Designing a minibinder for an Actinomycetes oxidase

An arginine stands out at one edge of the site on this Actinomycetes oxidase, where it meets the starting binder through hydrogen bonds, a salt bridge and contact with an aromatic ring. The binder has 76 residues in three helices and their loops. Every structure here is computed, and every verdict on binding is a prediction from a modeled interface, not a measurement.

Target: MVGTLPGTAYATTDEFRGLMSGFPTGVAVVTAIDHRGAPWGLTCSSLSSVTLDPPTLLVCLREDSGTLAALAAGGRFGVNLLHTDGLAAAGVFATPGDDRFARVCWEPAGGAGMPWLVDDALAFAGCAVAGTIPVGDHTIVLGEVTDVRLASGDPLLYGRRRFAVWPHAGEARR

Starting binder: MSYEEEYQEQREQLLLFAKLLLKRGYSAEEVLEALRELAAMMEEGFFSGPENQEPSEVFTEEDLKEIVQEAIEELQ

Computed backbone of the complex, before any changes:
């Protein structure tokens, strides 16, 4: 019955959630600095590489997020790829409130000084906003990567509606 | 995986988050608020930030309060 409407029939929300739960990702914290110099950040799994030249990634952020507002105004953002031991940081940046940066160790990084989560990230990318594309209640943000910091740790994973550890922890890291 | 097994695994992760957040200095009330957002995000199958989430259809307010209380007791 559902999905027989004339014109366009879409998958249901539950079908789409089921589909995406089968596509495991890493976990990132997207960061920005607003015009007052205040840091912003949110936990995100909607990250993709786009192209190598120039080095370009995308993230998808909810249109009403303070982090999106800050990066759109400043034209810069950071991407922090969380390692497995960064699970608490994923929780912090999923929590509403304005004291999240008091709960983590962070430093400004790159030429633009975007927040780098020094204890929780296995990698950091400093990005310049190359474009934005509104899609419903989200915005796709294209970022050209201008700075990269690589650290250590296995990636924090998300899939099947749960967080997970990298399966070769310890062996692969040595 | 049955619905009950999936529920229990998600509950275990919410309990882990509660303990981690308490260790980071959040109050029980702040942790409860965080669990509301985390439960809703985990139901989506992917996530792009916690703001303006619809409430969880799986975990009631009472369930989340019980998880917070259990986390407090386990950290004692």
């Amino acid at each position: 019955m559902v999905g027989t409407l004339p014109g366009t029939a879409y998958a249901t929300t539950d079908e789409f959630r089921g589909l995406m739960s089968g596509f495991p990702t890493g976990v990132a914290v997207v960061t920005a600095i607003d015009h007052r110099g205040a840091p912003w950040g949110l936990t995100c799994s909607s990250l993709s590489s786009v192209t190598l030249d120039p080095p370009t990634l995308l993230v998808c952020l909810r249109e009403d997020s303070g982090t999106l507002a800050a990066l759109a105004a400043g034209g810069r953002f950071g991407v922090n790829l969380l390692h497995t031991d960064g699970l608490a940081a994923a929780g912090v940046f999923a929590t509403p409130g304005d004291d999240r940066f008091a709960r983590v160790c962070w430093e400004p990084a790159g030429g633009a000084g975007m927040p780098w989560l020094v204890d929780d990230a296995l990698a950091f990318a400093g990005c310049a906003v190359a474009g934005t594309i509104p899609v419903g209640d989200h915005t796709i943000v294209l970022g050209e990567v201008t700075d990269v910091r690589l650290a250590s740790g296995d990636p924090l994973l998300y899939g099947r509606r749960r967080f997970a550890v990298w399966p070769h922890a310890g062996e692969a890291r040595r | 995986m049955s619905y009950e097994e999936e529920y229990q695994e998600q509950r275990e992760q919410l309990l882990l988050f509660a303990k981690l957040l308490l260790k980071r200095g959040y109050s029980a009330e702040e942790v409860l608020e965080a669990l509301r957002e985390l439960a809703a995000m985990m139901e989506e199958g992917f996530f792009s930030g916690p703001e303006n989430q619809e409430p969880s259809e799986v975990f009631t307010e009472e369930d989340l309060k019980e998880i917070v209380q259990e986390a407090i007791e386990e950290l004692q």

Each trial mutates the working design, meaning the best so far. Residues belong to the binder unless marked as the target's.

1. In the loop after helix 1, the G25 backbone hydrogen-bonds to target R103, and Y26 rests against the same arginine. What does G25W/Y26Q do? Result: The variant is predicted to bind worse and is dropped. It has no reliable pose, so its contacts are unknown. The turn may need glycine's flexibility, the aromatic ring, or both.

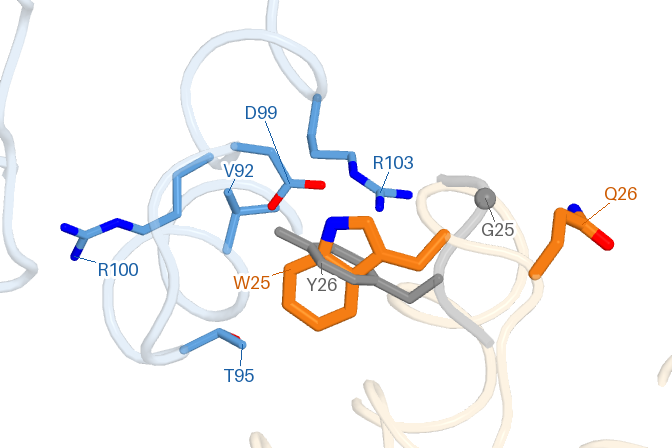
G25W/Y26Q overlaid on the earlier pose near target V92, T95, D99, R100 and R103, with old side chains gray, new ones orange and target residues blue. Each close-up shows one of several predicted models, with close polar atoms joined by dashes; a bond that most other predictions lack is treated as absent in the text.

2. E9 in helix 1 forms a salt bridge with target R162, and loop residue P50 touches target A94. How does E9D/P50W fare? Result: The pair is predicted to be tolerated, with no gain, and is not kept. D9 preserves the bridge, while W50 only grazes target R62 and A94, so its large ring probably adds little.

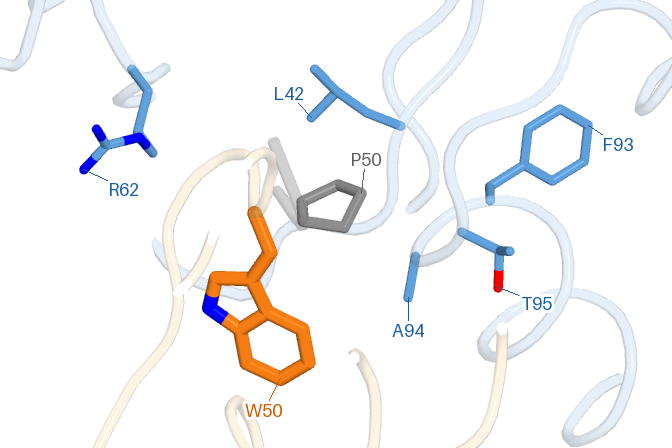
P50W near target L42, R62, F93, A94 and T95.

3. L20 in helix 1 lies against target L87 and A88, and Y26 against target R103. What follows from L20V/Y26F? Result: Predicted binding is about the same, and the working design stands. F26 adds contact with target V92, while the shorter V20 loses target L87. A gain and a loss may cancel.

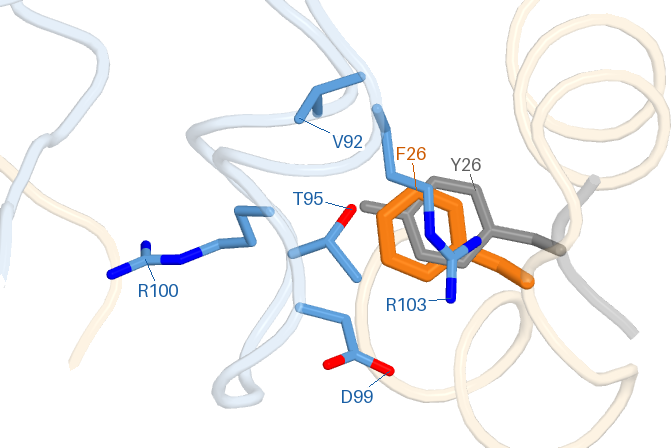
Y26F near target V92, T95, D99, R100 and R103.

4. R24, ending helix 1, forms a salt bridge with target D120 and, like G25, hydrogen-bonds to target R103. What is the effect of R24E/G25E? Result: The mutations are expected to hurt and are discarded. No dependable pose emerges. Acids near target D120 could be repelled, and replacing glycine could strain the turn.

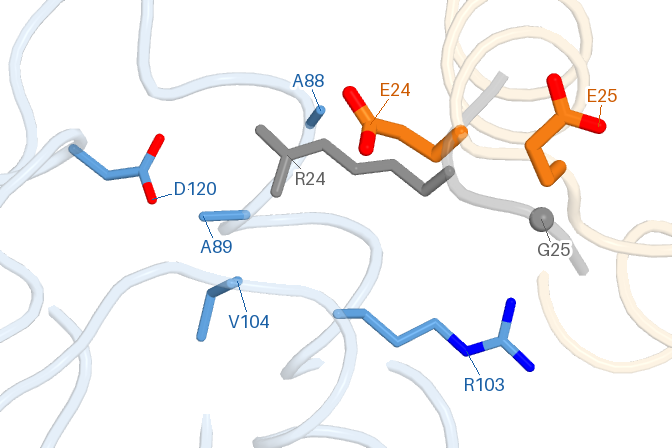
R24E/G25E near target A88, A89, R103, V104 and D120.

5. Y26 leans on target R103, while E44, in the loop after helix 2, scarcely reaches target R17. How does Y26F/E44D compare? Result: It is predicted to bind better and becomes the working design. F26 nestles among target V92, T95, R100 and R103, and D44 forms a salt bridge with target R17, though helix 2 loses some contacts. Better nonpolar packing, the new charge pair or both could be responsible.

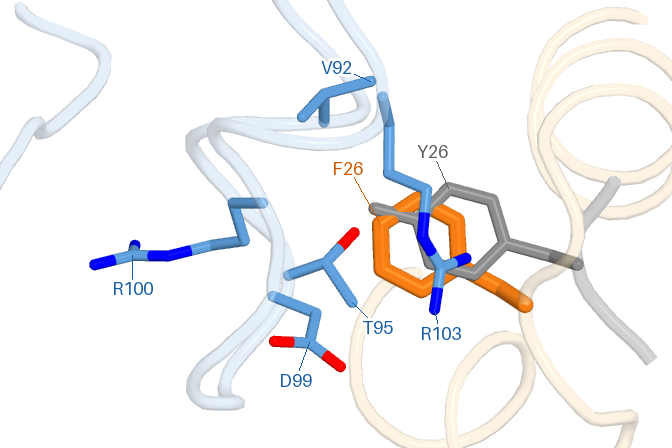
Y26F beside target V92, T95, D99, R100 and R103.

6. A34 in helix 2 touches target T95, and loop residue F46 touches target F16 and M20. What does A34K/F46Q do? Result: The pair is predicted to be advantageous and is carried forward. K34 lies along target V92 and T95, hydrogen-bonding to the valine's backbone and to the threonine. Q46 still meets target M20. Lysine's long hydrocarbon stem and polar tip seem suited to this mixed surface, though neither mutation is tested alone.

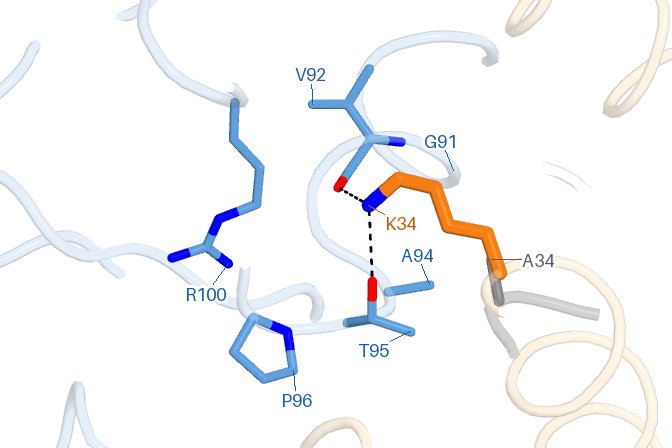
A34K near target G91, V92, A94, T95, P96 and R100.

7. F26 sits against target V92 and R103, while E33 in helix 2 only brushes target T95. What happens with F26R/E33D? Result: Predicted binding is far worse, and the pair is dropped. There is no trustworthy pose to inspect, but a positive charge in place of the ring is plausibly unwelcome beside target R103.

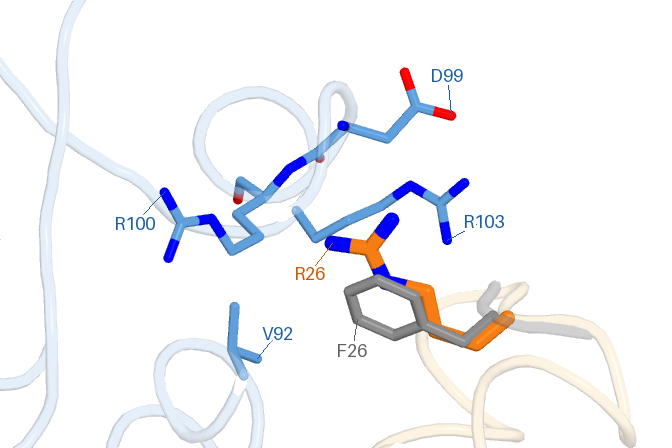
F26R overlaid on the earlier pose near target V92, D99, R100 and R103.

8. E9 pairs with target R162. Loop residue F47 contacts target C44, S45, Y158 and F163, with backbone hydrogen bonds to target S45 and S46. How does E9Q/F47L fare? Result: It is predicted to bind about as well and is not adopted. Q9 loses the salt bridge, while L47 covers the same neighbors plus target V27 and still forms backbone bonds. The bridge may be dispensable, and position 47 may not need a ring.

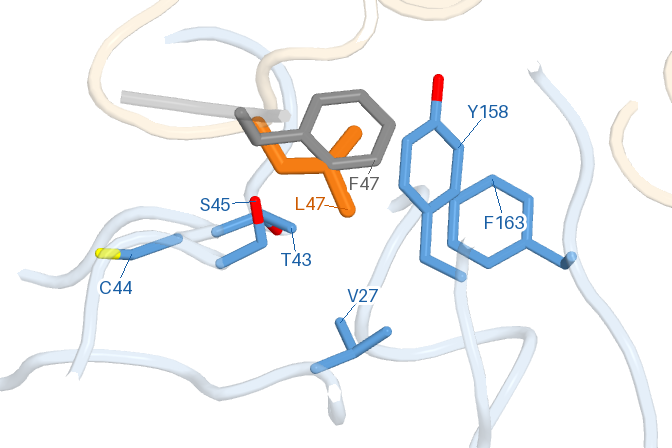
F47L near target V27, T43, C44, S45, Y158 and F163.

9. F26 contacts target V92 and R103, and K34 hydrogen-bonds to target V92 and T95. What comes of F26Q/K34N? Result: The pair is predicted to be very damaging, so the working design stays. The variant cannot be placed with confidence. These amides probably offer too little nonpolar surface to cover target V92.

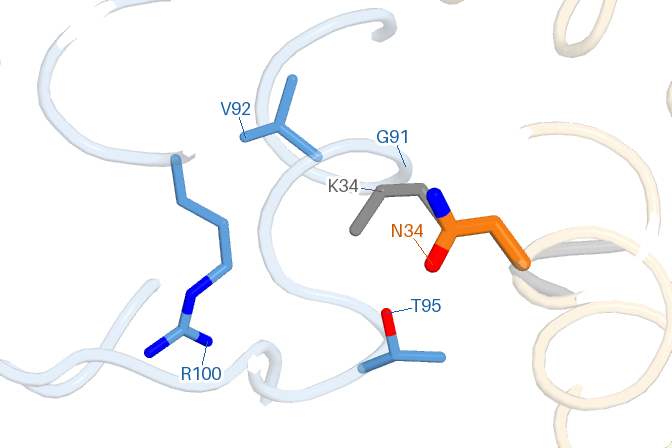
K34N overlaid on the earlier pose near target G91, V92, T95 and R100.

10. The same F26 and K34 both lie against target V92. What does F26W/K34L do? Result: This variant is predicted to bind far worse and is set aside, again without a reliable pose. Hydrophobicity alone seems insufficient: tryptophan may be too bulky, and leucine cannot supply lysine's side-chain hydrogen bonds.

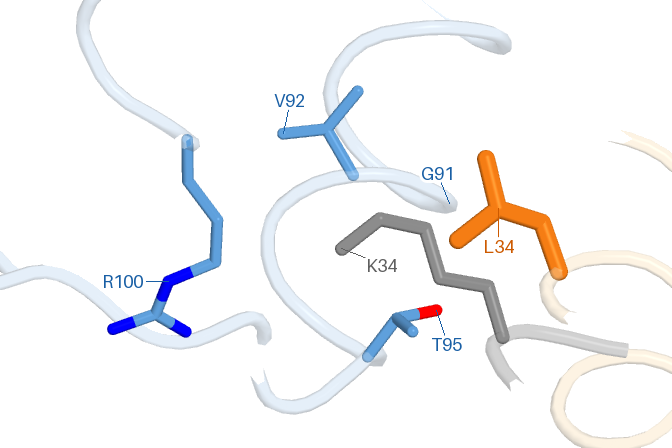
K34L near target G91, V92, T95 and R100.

11. In the long loop, G45 lightly touches target R17, M20, S21 and Y158, and P50 skims target L42, T43, A94 and T95. How does G45I/P50D compare? Result: It is expected to hurt greatly and is dropped. I45 meets target Y158 and F163, while D50 has no lasting contact. Glycine permits unusual backbone angles and proline restricts them, so replacing both may upset the loop's shape.

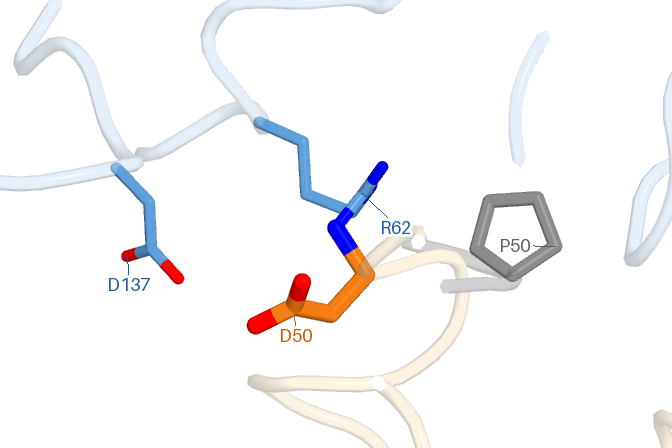
P50D near target R62 and D137, with the old binder overlaid on the new pose.

12. Loop residue S48 shares a backbone hydrogen bond with target R62, and Q53 has no stable target partner. What is the effect of S48N/Q53Y? Result: The variant is predicted to bind worse and is not kept. N48 retains that bond and adds others to target S46 and H138, while Y53 grazes target R62. Elsewhere, the R24 backbone loses its bond to target R103. These contacts do not clearly explain the decline.

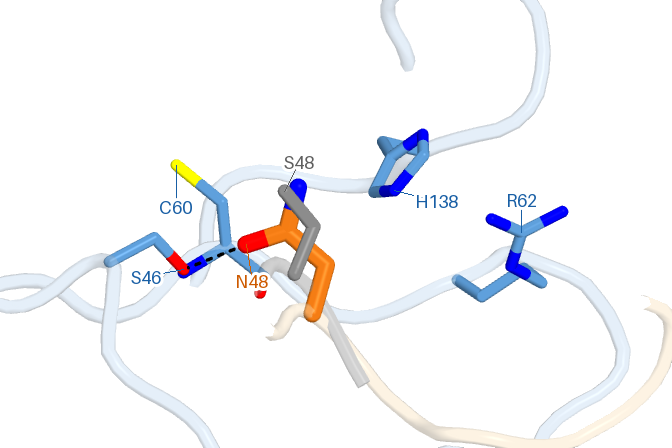
S48N near target S46, C60, R62 and H138.

13. F26 touches target V92 and R103, while D44 pairs with target R17 and bonds through its backbone to target Y158. What does F26Y/D44E do? Result: This reversal is predicted to be strongly damaging and is rejected. Y26 hydrogen-bonds to target D99, but both it and K34 lose their packing against target V92. E44 keeps the salt bridge without the backbone bond. The added hydroxyl may disturb the fit, and the longer acid may shift the loop.

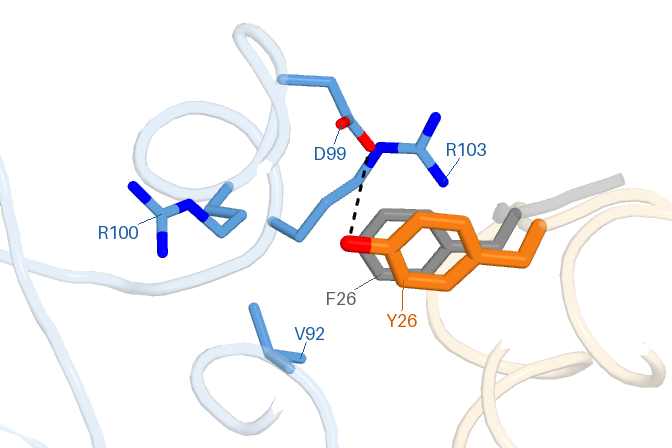
F26Y near target V92, D99, R100 and R103.

14. F26 rests on target V92 and R103. Loop residue E51 touches target R62, bonds to it through the backbone, and lies near the like-charged target D64. How does F26Y/E51Y fare? Result: Predicted binding is far worse, leaving the working design unchanged. Y26 keeps both neighbors, but Y51 finds no steady partner, and F17 and F47 each lose some packing. A loosened loop may contribute, though tyrosine at 26, shared with the previous trial, is also suspect.

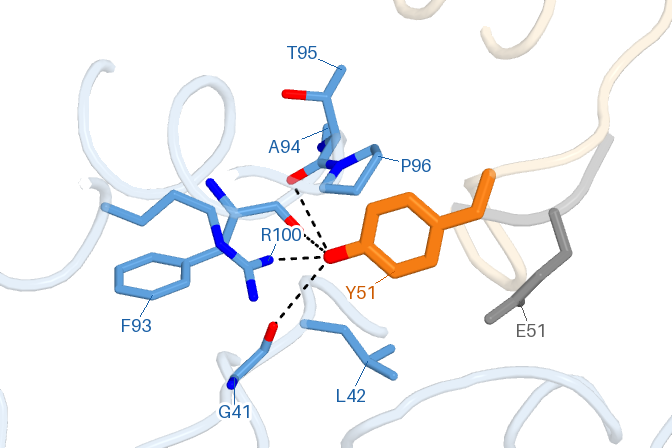
E51Y near target G41, L42, F93, A94, T95, P96 and R100.

15. E43, ending helix 2, bonds through its backbone to target R161, and E70 in helix 3 makes no consistent target contact. What follows from E43D/E70S? Result: The pair is expected to help and joins the working design. Neither position changes its contacts. Elsewhere, E37 reaches target A94, E57 pairs with target R17 while nearing the acidic target D14, and M42 loses a bond to target Y158. A subtle repositioning is possible, but the cause is unclear.

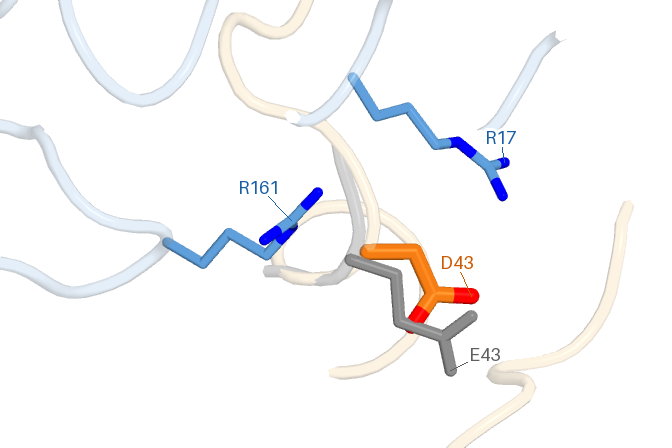
E43D near target R17 and R161.

16. The N-terminal M1 just reaches target R162, and the D43 backbone bonds to target R161. What happens with M1K/D43N? Result: It is predicted to bind worse and is dropped. N43 keeps the bond, while K1 brings a positive charge near target R162. Both mutations make the binder less negative beside these arginines, which probably reduces attraction.

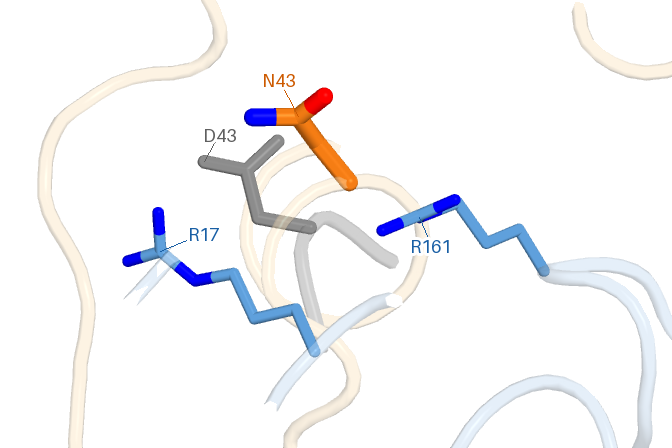
D43N near target R17 and R161.

17. E37 in helix 2 lies against target A94 and T95, and the D43 backbone bonds to target R161. How does E37Y/D43Y compare? Result: The mutations are predicted to be highly damaging and are discarded. Y37 loses target A94. Y43 gains packing against target R17 and R161, but Q10, D44 and Q46 lose contacts with target R161, Y158 and M20, respectively. The bulky rings may displace their neighbors.

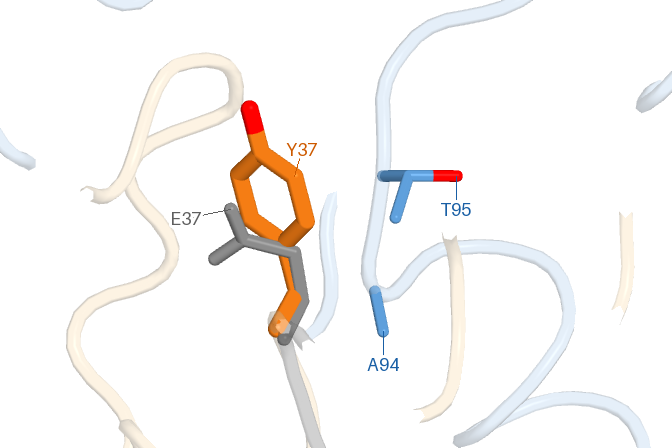
E37Y near target A94 and T95.

18. In the long loop, Q46 contacts target M20 and T25, and N52 brushes target R62. What does Q46N/N52P do? Result: The pair is expected to hurt and is not adopted. P52 meets target D137, but N46 hardly reaches target M20, and backbone bonds from D44 to target Y158 and from F47 to target S46 disappear. A shorter side chain, a stiffer backbone or both may unseat the loop.

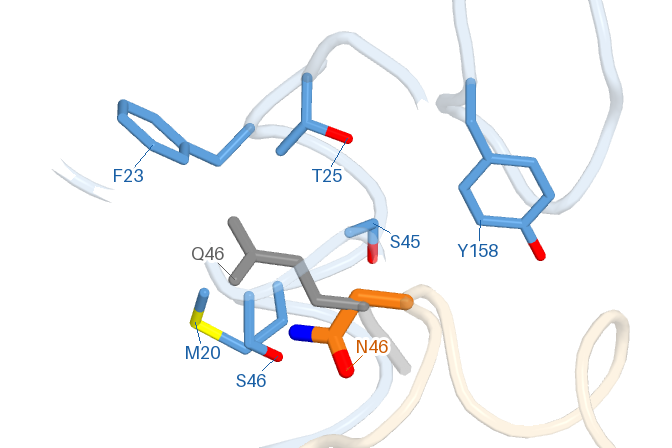
Q46N near target M20, F23, T25, S45, S46 and Y158.

The best design overall carries Y26F/A34K/E43D/E44D/F46Q/E70S, from trials 5, 6 and 15. It is predicted to bind far better than the start, and its interface is modeled with confidence.

Final binder: MSYEEEYQEQREQLLLFAKLLLKRGFSAEEVLEKLRELAAMMDDGQFSGPENQEPSEVFTEEDLKEIVQSAIEELQ

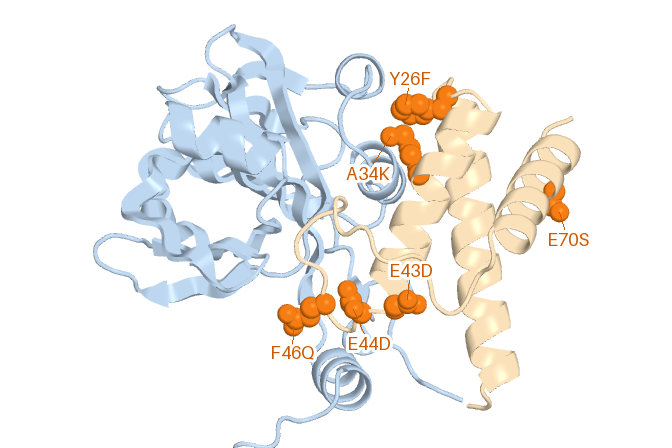
The final complex, with the target pale blue, the binder pale orange and side chains that differ from the start as orange spheres.

What does this target want from a binder? Because the mutations come in pairs, preferences at single positions are inferences. The predictions favor phenylalanine at 26, against target V92 and R103, together with lysine at 34, which hydrogen-bonds to target V92 and T95 and, in the final model, pairs with target D98. Nearby, the nonpolar L16, F17, L20, L21 and L38 cover the target surface from L87 to A94, though most are never varied. R24 and G25 hold the turn against target R103 and D120.

At the other end of helix 2, the predictions favor short acids at 43 and 44, near target R161 and R17. The loop that follows fares best with G45, Q46, a hydrophobic phenylalanine or leucine at 47 against target Y158 and F163, and S48 and E51 retained. Position 9 appears permissive.

The predictions argue against polar, charged or larger replacements for F26, shorter substitutes for K34, replacing G25 or G45, bulky rings at 37 and 43, and added positive charge near target R161 and R162. Extra contacts at a mutated residue do not ensure better predicted binding, particularly when backbone hydrogen bonds are lost elsewhere.